# Mutating a minibinder against ribosomal protein uL29

The target is large ribosomal subunit protein uL29 from unclassified Candidatus Peregrinibacteria.

Target sequence: MLSSQEIKQVESKELLREVEKVKQELDQLVLQNSVGQLKETSKIRQNKHYLARLLTESNRRKNQNLNPK

Starting binder: SNLEELFEKLSPKQKARYIANKLYLLGMTDESYEKIKKELREVSPKEAEAMAKIYLKHAKKLGDEPSEEEALKLFEEILEEAKKEAAQ

This is the structural model for those sequences.
Amino acid sequence: MLSSQEIKQVESKELLREVEKVKQELDQLVLQNSVGQLKETSKIRQNKHYLARLLTESNRRKNQNLNPK
Amino acid sequence: SNLEELFEKLSPKQKARYIANKLYLLGMTDESYEKIKKELREVSPKEAEAMAKIYLKHAKKLGDEPSEEEALKLFEEILEEAKKEAAQ
Repeated sequence: MLSSQEIKQVESKELLREVEKVKQELDQLVLQNSVGQLKETSKIRQNKHYLARLLTESNRRKNQNLNPK
Repeated sequence: SNLEELFEKLSPKQKARYIANKLYLLGMTDESYEKIKKELREVSPKEAEAMAKIYLKHAKKLGDEPSEEEALKLFEEILEEAKKEAAQ
């Protein structure tokens, strides 16, 4: 997982790719949990929170582009 | 769709767990998620089957990112409607 500093520094193209990667990982984790095959049940929460941090930065960059000073 | 294929393979209780996890991803808080997991332990297979049918009706209406309030409200509505159907 990228740190908070790394998230702020990653290029926007790579940020969007990381968002999609985490969404796909979450889909797999939910499927595994639903059939009782998920060993580390905290992974869903950890990846959800990570996705939220990625999306917060993505939205921050979109707002900067729409409202330049 | 991947959702419909998944439901064909899951037991009723597994379907109810899947619903809770999907709504958690969409916006539910950690606290609310722990609460509904406890509620799911007491859900009968008949209630869980009803939840799955009701969820499929609503799943197409959900946006990409509902609010926490929308995700929790939807779960509670599905559960309440399922309990009413199962009691008939």

All structures and binding outcomes here are computed predictions, not measurements.

## 1. R17E and K22Y

In the binder's second helix, R17 touches target N33 and S34, hydrogen-bonding to the N33 backbone, while K22 touches target V30 and forms a salt bridge with D27. The mutations are predicted to weaken binding, so the starting design remains the running best. No reliable pose emerges, possibly because both positive charges are lost.

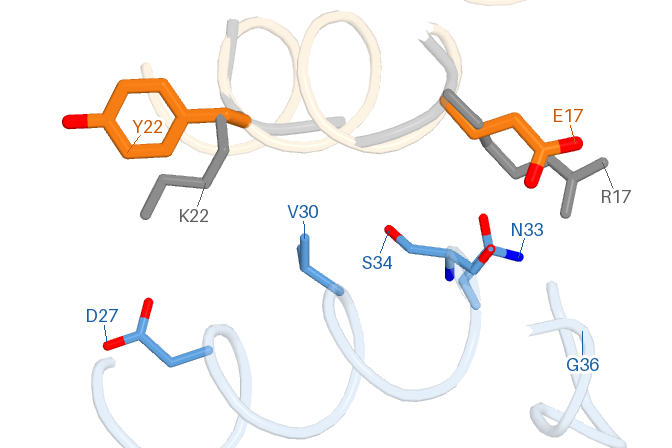
R17E and K22Y overlaid on the earlier pose near target D27, V30, N33 and S34, with old side chains gray, new ones orange and target residues blue. The close-ups each come from a single predicted structure, whose polar contacts are dashed; only those that persist from model to model count as bonds in the text.

## 2. Y18T and K22M

Binder Y18 lies against target V30, L31 and S34, and K22 pairs with target D27. The variant is dropped for weaker predicted binding. Its placement is uncertain; threonine probably covers less of the nonpolar patch, and methionine cannot form the salt bridge.

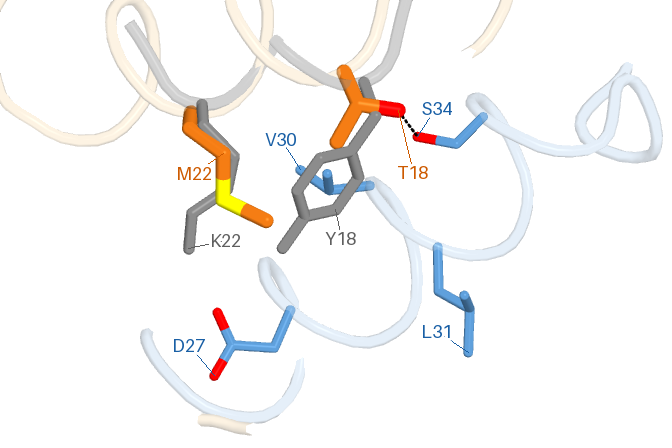
Y18T and K22M beside target D27, V30, L31 and S34.

## 3. L6E and N21R

L6, in the binder's first helix, touches target L31; N21 touches target V30 and hydrogen-bonds to N33. In the model, this variant underperforms the running best. It finds no dependable pose, perhaps because both mutations bring charge against nonpolar side chains.

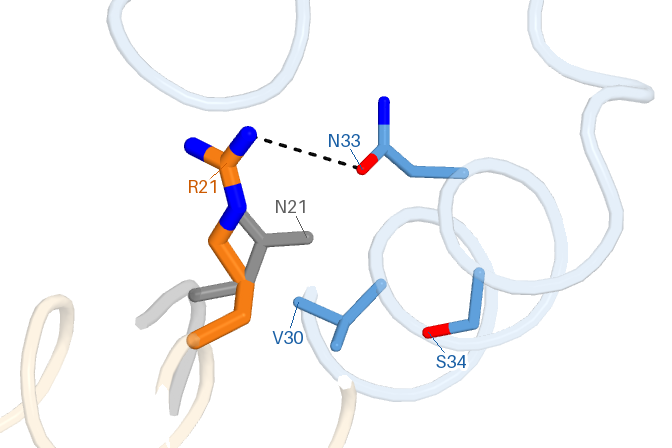
N21R beside target V30, N33 and S34.

## 4. Y24W and G27W

Binder Y24 rests against target I44, R45 and K48, with a backbone hydrogen bond to K48, which the binder's loop residue G27 only grazes. Predicted affinity trails that of the running best. No convincing complex forms: the tryptophans may crowd the site, or the loop may need glycine's flexibility.

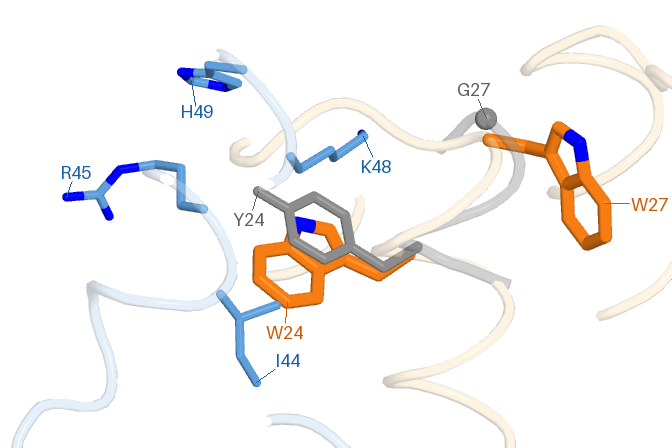
Y24W and G27W overlaid on the earlier pose near target I44, R45, K48 and H49.

## 5. L6P, Q14H and D30E

Binder L6 touches target L31, Q14 touches target S34 and V35, and D30, in the third helix, meets target R45 and hydrogen-bonds to H49. These mutations leave the binder less adhesive in the prediction. The pose is unresolved. Proline may disrupt the first helix, although its effect cannot be separated from the others.

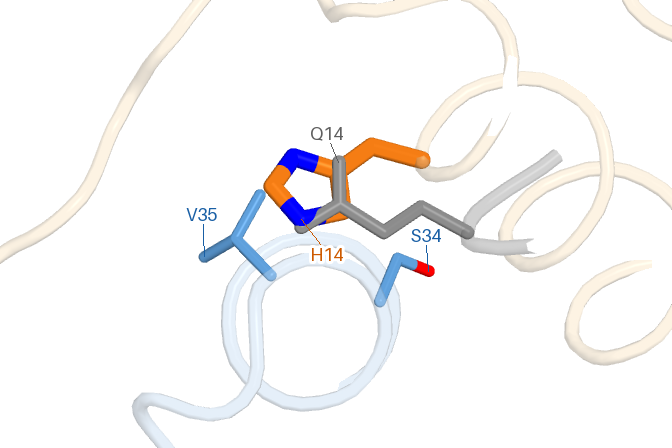
Q14H beside target S34 and V35.

## 6. Y18F, L25V and E65Q

Binder Y18 covers target V30, L31 and S34, L25 touches target L26 and V30, and the loop residue E65 has no stable contact. The variant is predicted to bind better and becomes the running best.

F18 touches target V30 and gains a backbone hydrogen bond to S34, V25 retains target L26, and Q65 reaches target L55. Binder L3 also meets target D27, and binder D30 forms a salt bridge with target R45. Shedding a hydroxyl and a charge may suit these nonpolar surfaces, but no single mutation can be credited.

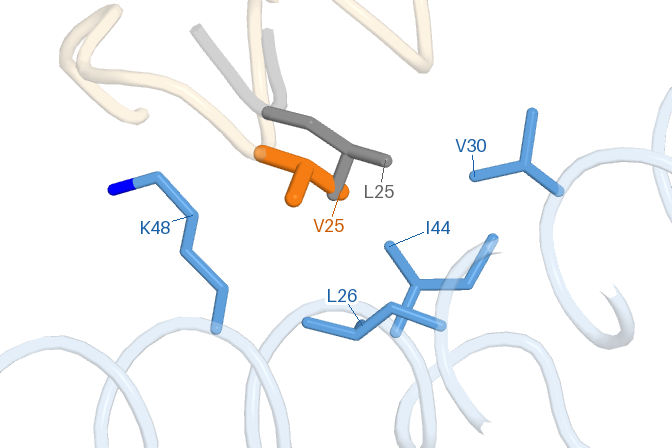
L25V beside target L26, V30, I44 and K48.

## 7. R17K and N21S

Binder R17 now touches only target S34, while N21 contacts target V30 and hydrogen-bonds to N33. The modelled variant outperforms the running best and replaces it. K17 touches target N33 and S34 and restores the hydrogen bond to the N33 backbone; S21 preserves the asparagine's contacts. The smaller pair may fit more comfortably around target N33.

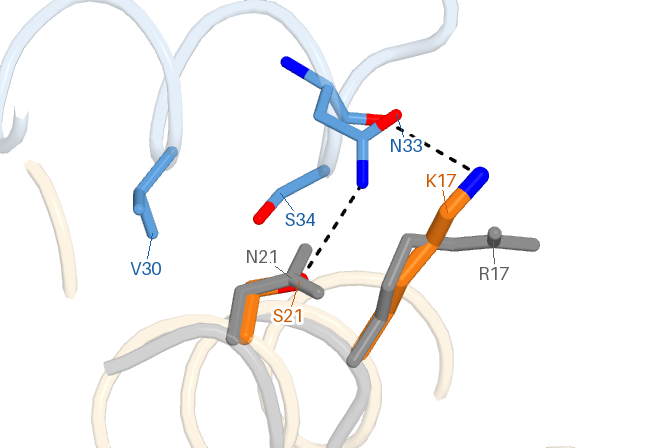
R17K and N21S beside target V30, N33 and S34.

## 8. M28L and K84R

The binder's loop residue M28 makes a backbone hydrogen bond to target K48; K84, in the fifth helix, has no steady contact. Computed affinity exceeds that of the running best, and both mutations are carried forward.

L28 keeps the bond and R84 remains unengaged. Binder Y24 regains its backbone bond to target K48, while binder D30 loses its packing against target R45. Leucine may steady the loop, but the contacts explain little of the gain.

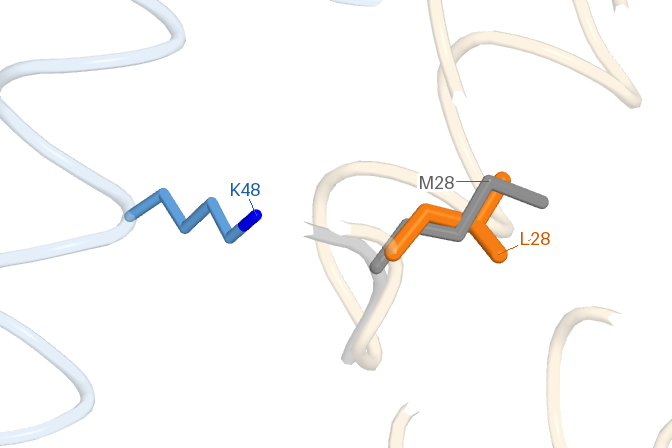
M28L beside target K48.

## 9. S21D, K22M and A71V

Binder S21 contacts target V30 and N33, K22 pairs with target D27, and A71, in the fifth helix, has no lasting contact. The mutations weaken predicted binding and are discarded.

D21 keeps serine's contacts, but M22 trades the salt bridge for contact with target V30. Binder Q14 loses target S34 and V35, and F18 loses its bond to target S34. New contacts from binder D64 and Q65 to target L55 and A52, respectively, apparently do not compensate.

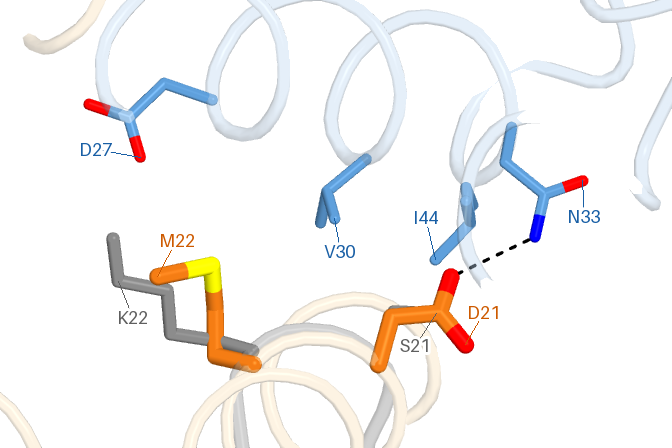
S21D and K22M beside target D27, V30, N33 and I44.

## 10. K17R and K22M

Binder K17 engages target N33 and S34, and K22 pairs with target D27. This variant is rejected, with much weaker predicted binding. R17 keeps the bond to the target N33 backbone but packs less closely there, and M22 again settles for target V30. Binder Q14 and F18 lose interactions with target S34, suggesting a loosened second helix, even though binder D64 reaches target L55.

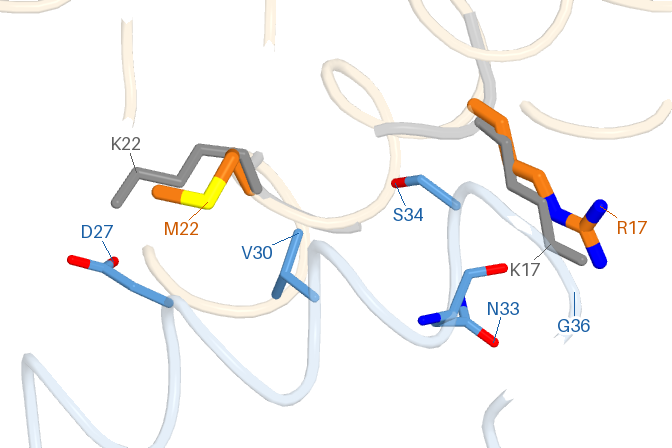
K17R and K22M beside target D27, V30, N33 and S34.

## 11. N2E, S21D and K22M

Binder N2, in the first helix, has no persistent contact; S21 meets target V30 and N33, and K22 pairs with target D27. The model places the variant far below the running best.

D21 holds its contacts and M22 touches target V30. Binder L10 gains target S34, but L3 loses target D27 and Q14 loses target S34 and V35. Removing a positive charge while adding negative ones may disfavor the approach to target D27.

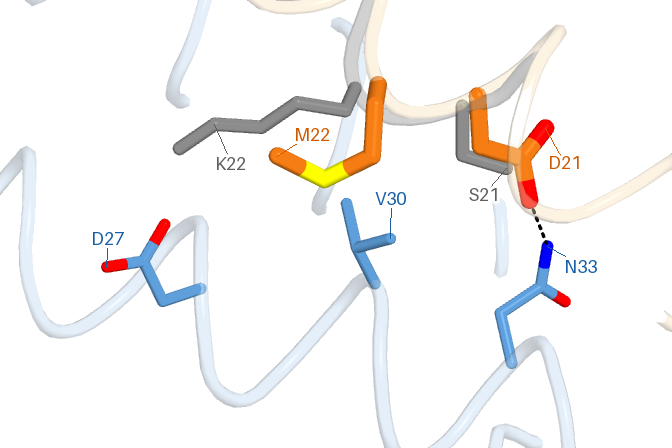
S21D and K22M beside target D27, V30 and N33.

## 12. K22M and D64E

Binder K22 forms a salt bridge with target D27, as does the loop residue D64 with target K23. Expected affinity falls short of the running best. E64 preserves its bridge, whereas M22 touches only target V30, making the lysine's loss the likelier cause. Binder S21 also loses its bond to target N33, and Y24 its contact with target R45.

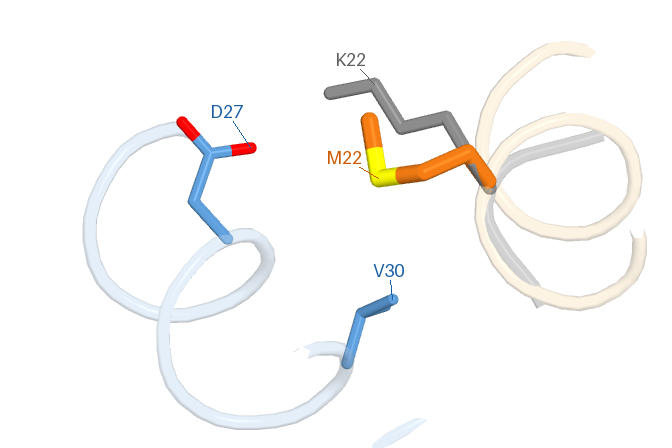
K22M beside target D27 and V30.

## 13. Y24R and V25T

Binder Y24 spans target I44, R45 and K48, and V25 touches target L26. The mutations are predicted to weaken binding greatly. No credible pose remains. Arginine may be repelled by target R45 and K48, while threonine puts a hydroxyl against a leucine.

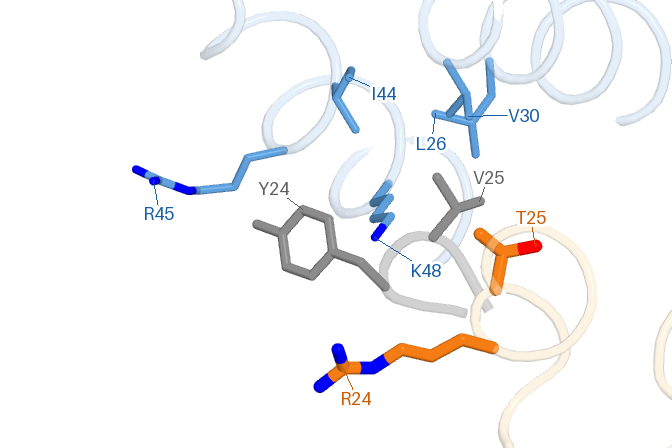
Y24R and V25T beside target L26, V30, I44, R45 and K48.

## 14. Y24G and V25T

The same binder residues change: Y24, against target I44, R45 and K48, and V25, against target L26. This variant is also dropped, its predicted binding far poorer and its pose undetermined. Glycine adds no charge, so repulsion cannot explain both results; the missing ring, the shared V25T, or both may be responsible.

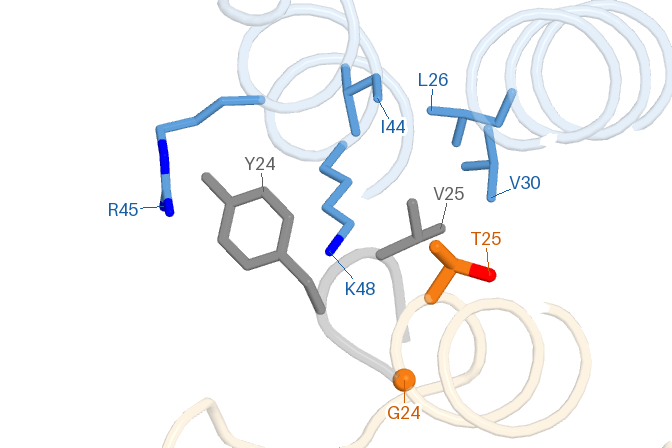
Y24G and V25T beside target L26, V30, I44, R45 and K48.

## 15. S21D, K22M and D64E

Binder S21 contacts target V30 and N33, while K22 and D64 pair with target D27 and K23, respectively. The variant greatly underperforms the running best in the model. D21 keeps its contacts and M22 touches target V30, but both salt bridges disappear. Binder Q14 loses target V35, and K17 and F18 lose their hydrogen bonds, suggesting a widely loosened interface.

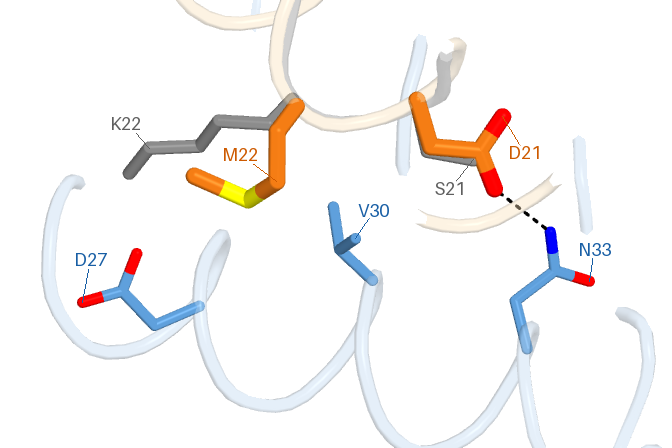
S21D and K22M beside target D27, V30 and N33.

## 16. S21R, L28K and D64S

Binder S21 hydrogen-bonds to target N33, the L28 backbone bonds to target K48, and D64 pairs with target K23. Computed affinity lags far behind the running best. The binder cannot be placed reliably. Arginine may be too large for position 21, lysine may repel target K48, and serine cannot sustain the salt bridge.

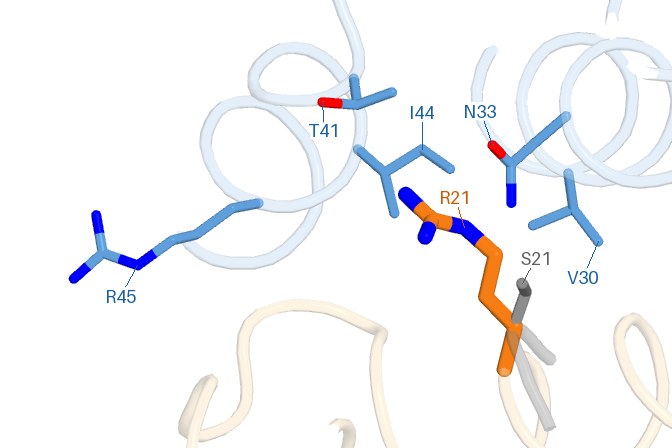
S21R overlaid on the earlier pose near target V30, N33, T41, I44 and R45.

## 17. N2E, E8K and S21D

Binder N2 and E8, in the first helix, make no steady contacts, while S21 meets target V30 and N33. Predicted binding is about unchanged, and the running best stays.

D21 retains serine's contacts, binder K22 adds target V30, and F18 loses its bond to target S34. Variant 11 shares N2E and S21D yet fares much worse, which implicates K22M, although E8K could be compensating here.

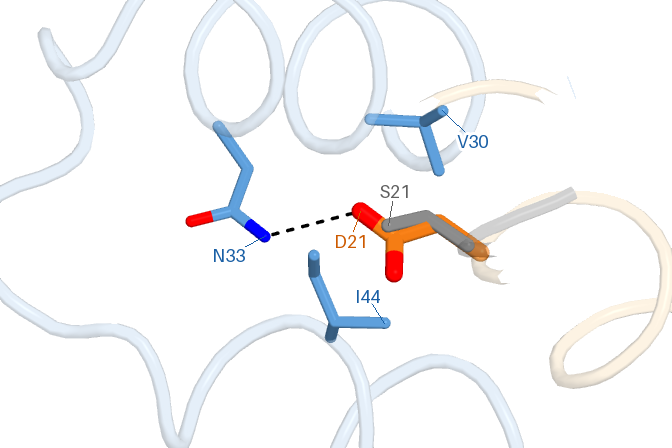
S21D beside target V30, N33 and I44.

## The final design

Variant 8 is the best overall, combining Y18F, L25V, E65Q, R17K, N21S, M28L and K84R. It is predicted to bind far better than the starting design, with a confidently modelled interface.

Final binder: SNLEELFEKLSPKQKAKFIASKLYVLGLTDESYEKIKKELREVSPKEAEAMAKIYLKHAKKLGDQPSEEEALKLFEEILEEAKREAAQ

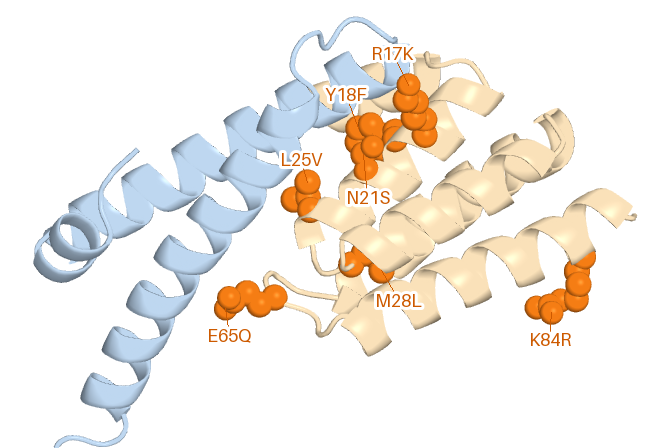
The final complex, with the target pale blue, the binder pale orange and side chains that differ from the start as orange spheres.

## What the target wants

The predictions favor a binder whose second helix covers target L26, V30 and L31 with nonpolar side chains, here F18 and V25, assisted by L6 and L10. Binder Q14, K17 and a compact polar residue at position 21 suit target N33 to V35. Binder Y24 lays its ring against target I44, R45 and K48, and joins L28 in backbone bonding to K48.

Complementary charges complete the interface: binder K22 with target D27, D30 with target R45, and D64 with target K23. Nearby, neutral binder Q65 meets target L55 and hydrogen-bonds to N59.

The predictions disfavor replacing binder K22 or Y24, placing arginine at position 21, and making positions 6 or 25 polar. Because every variant combines mutations, these preferences for individual positions remain inferences.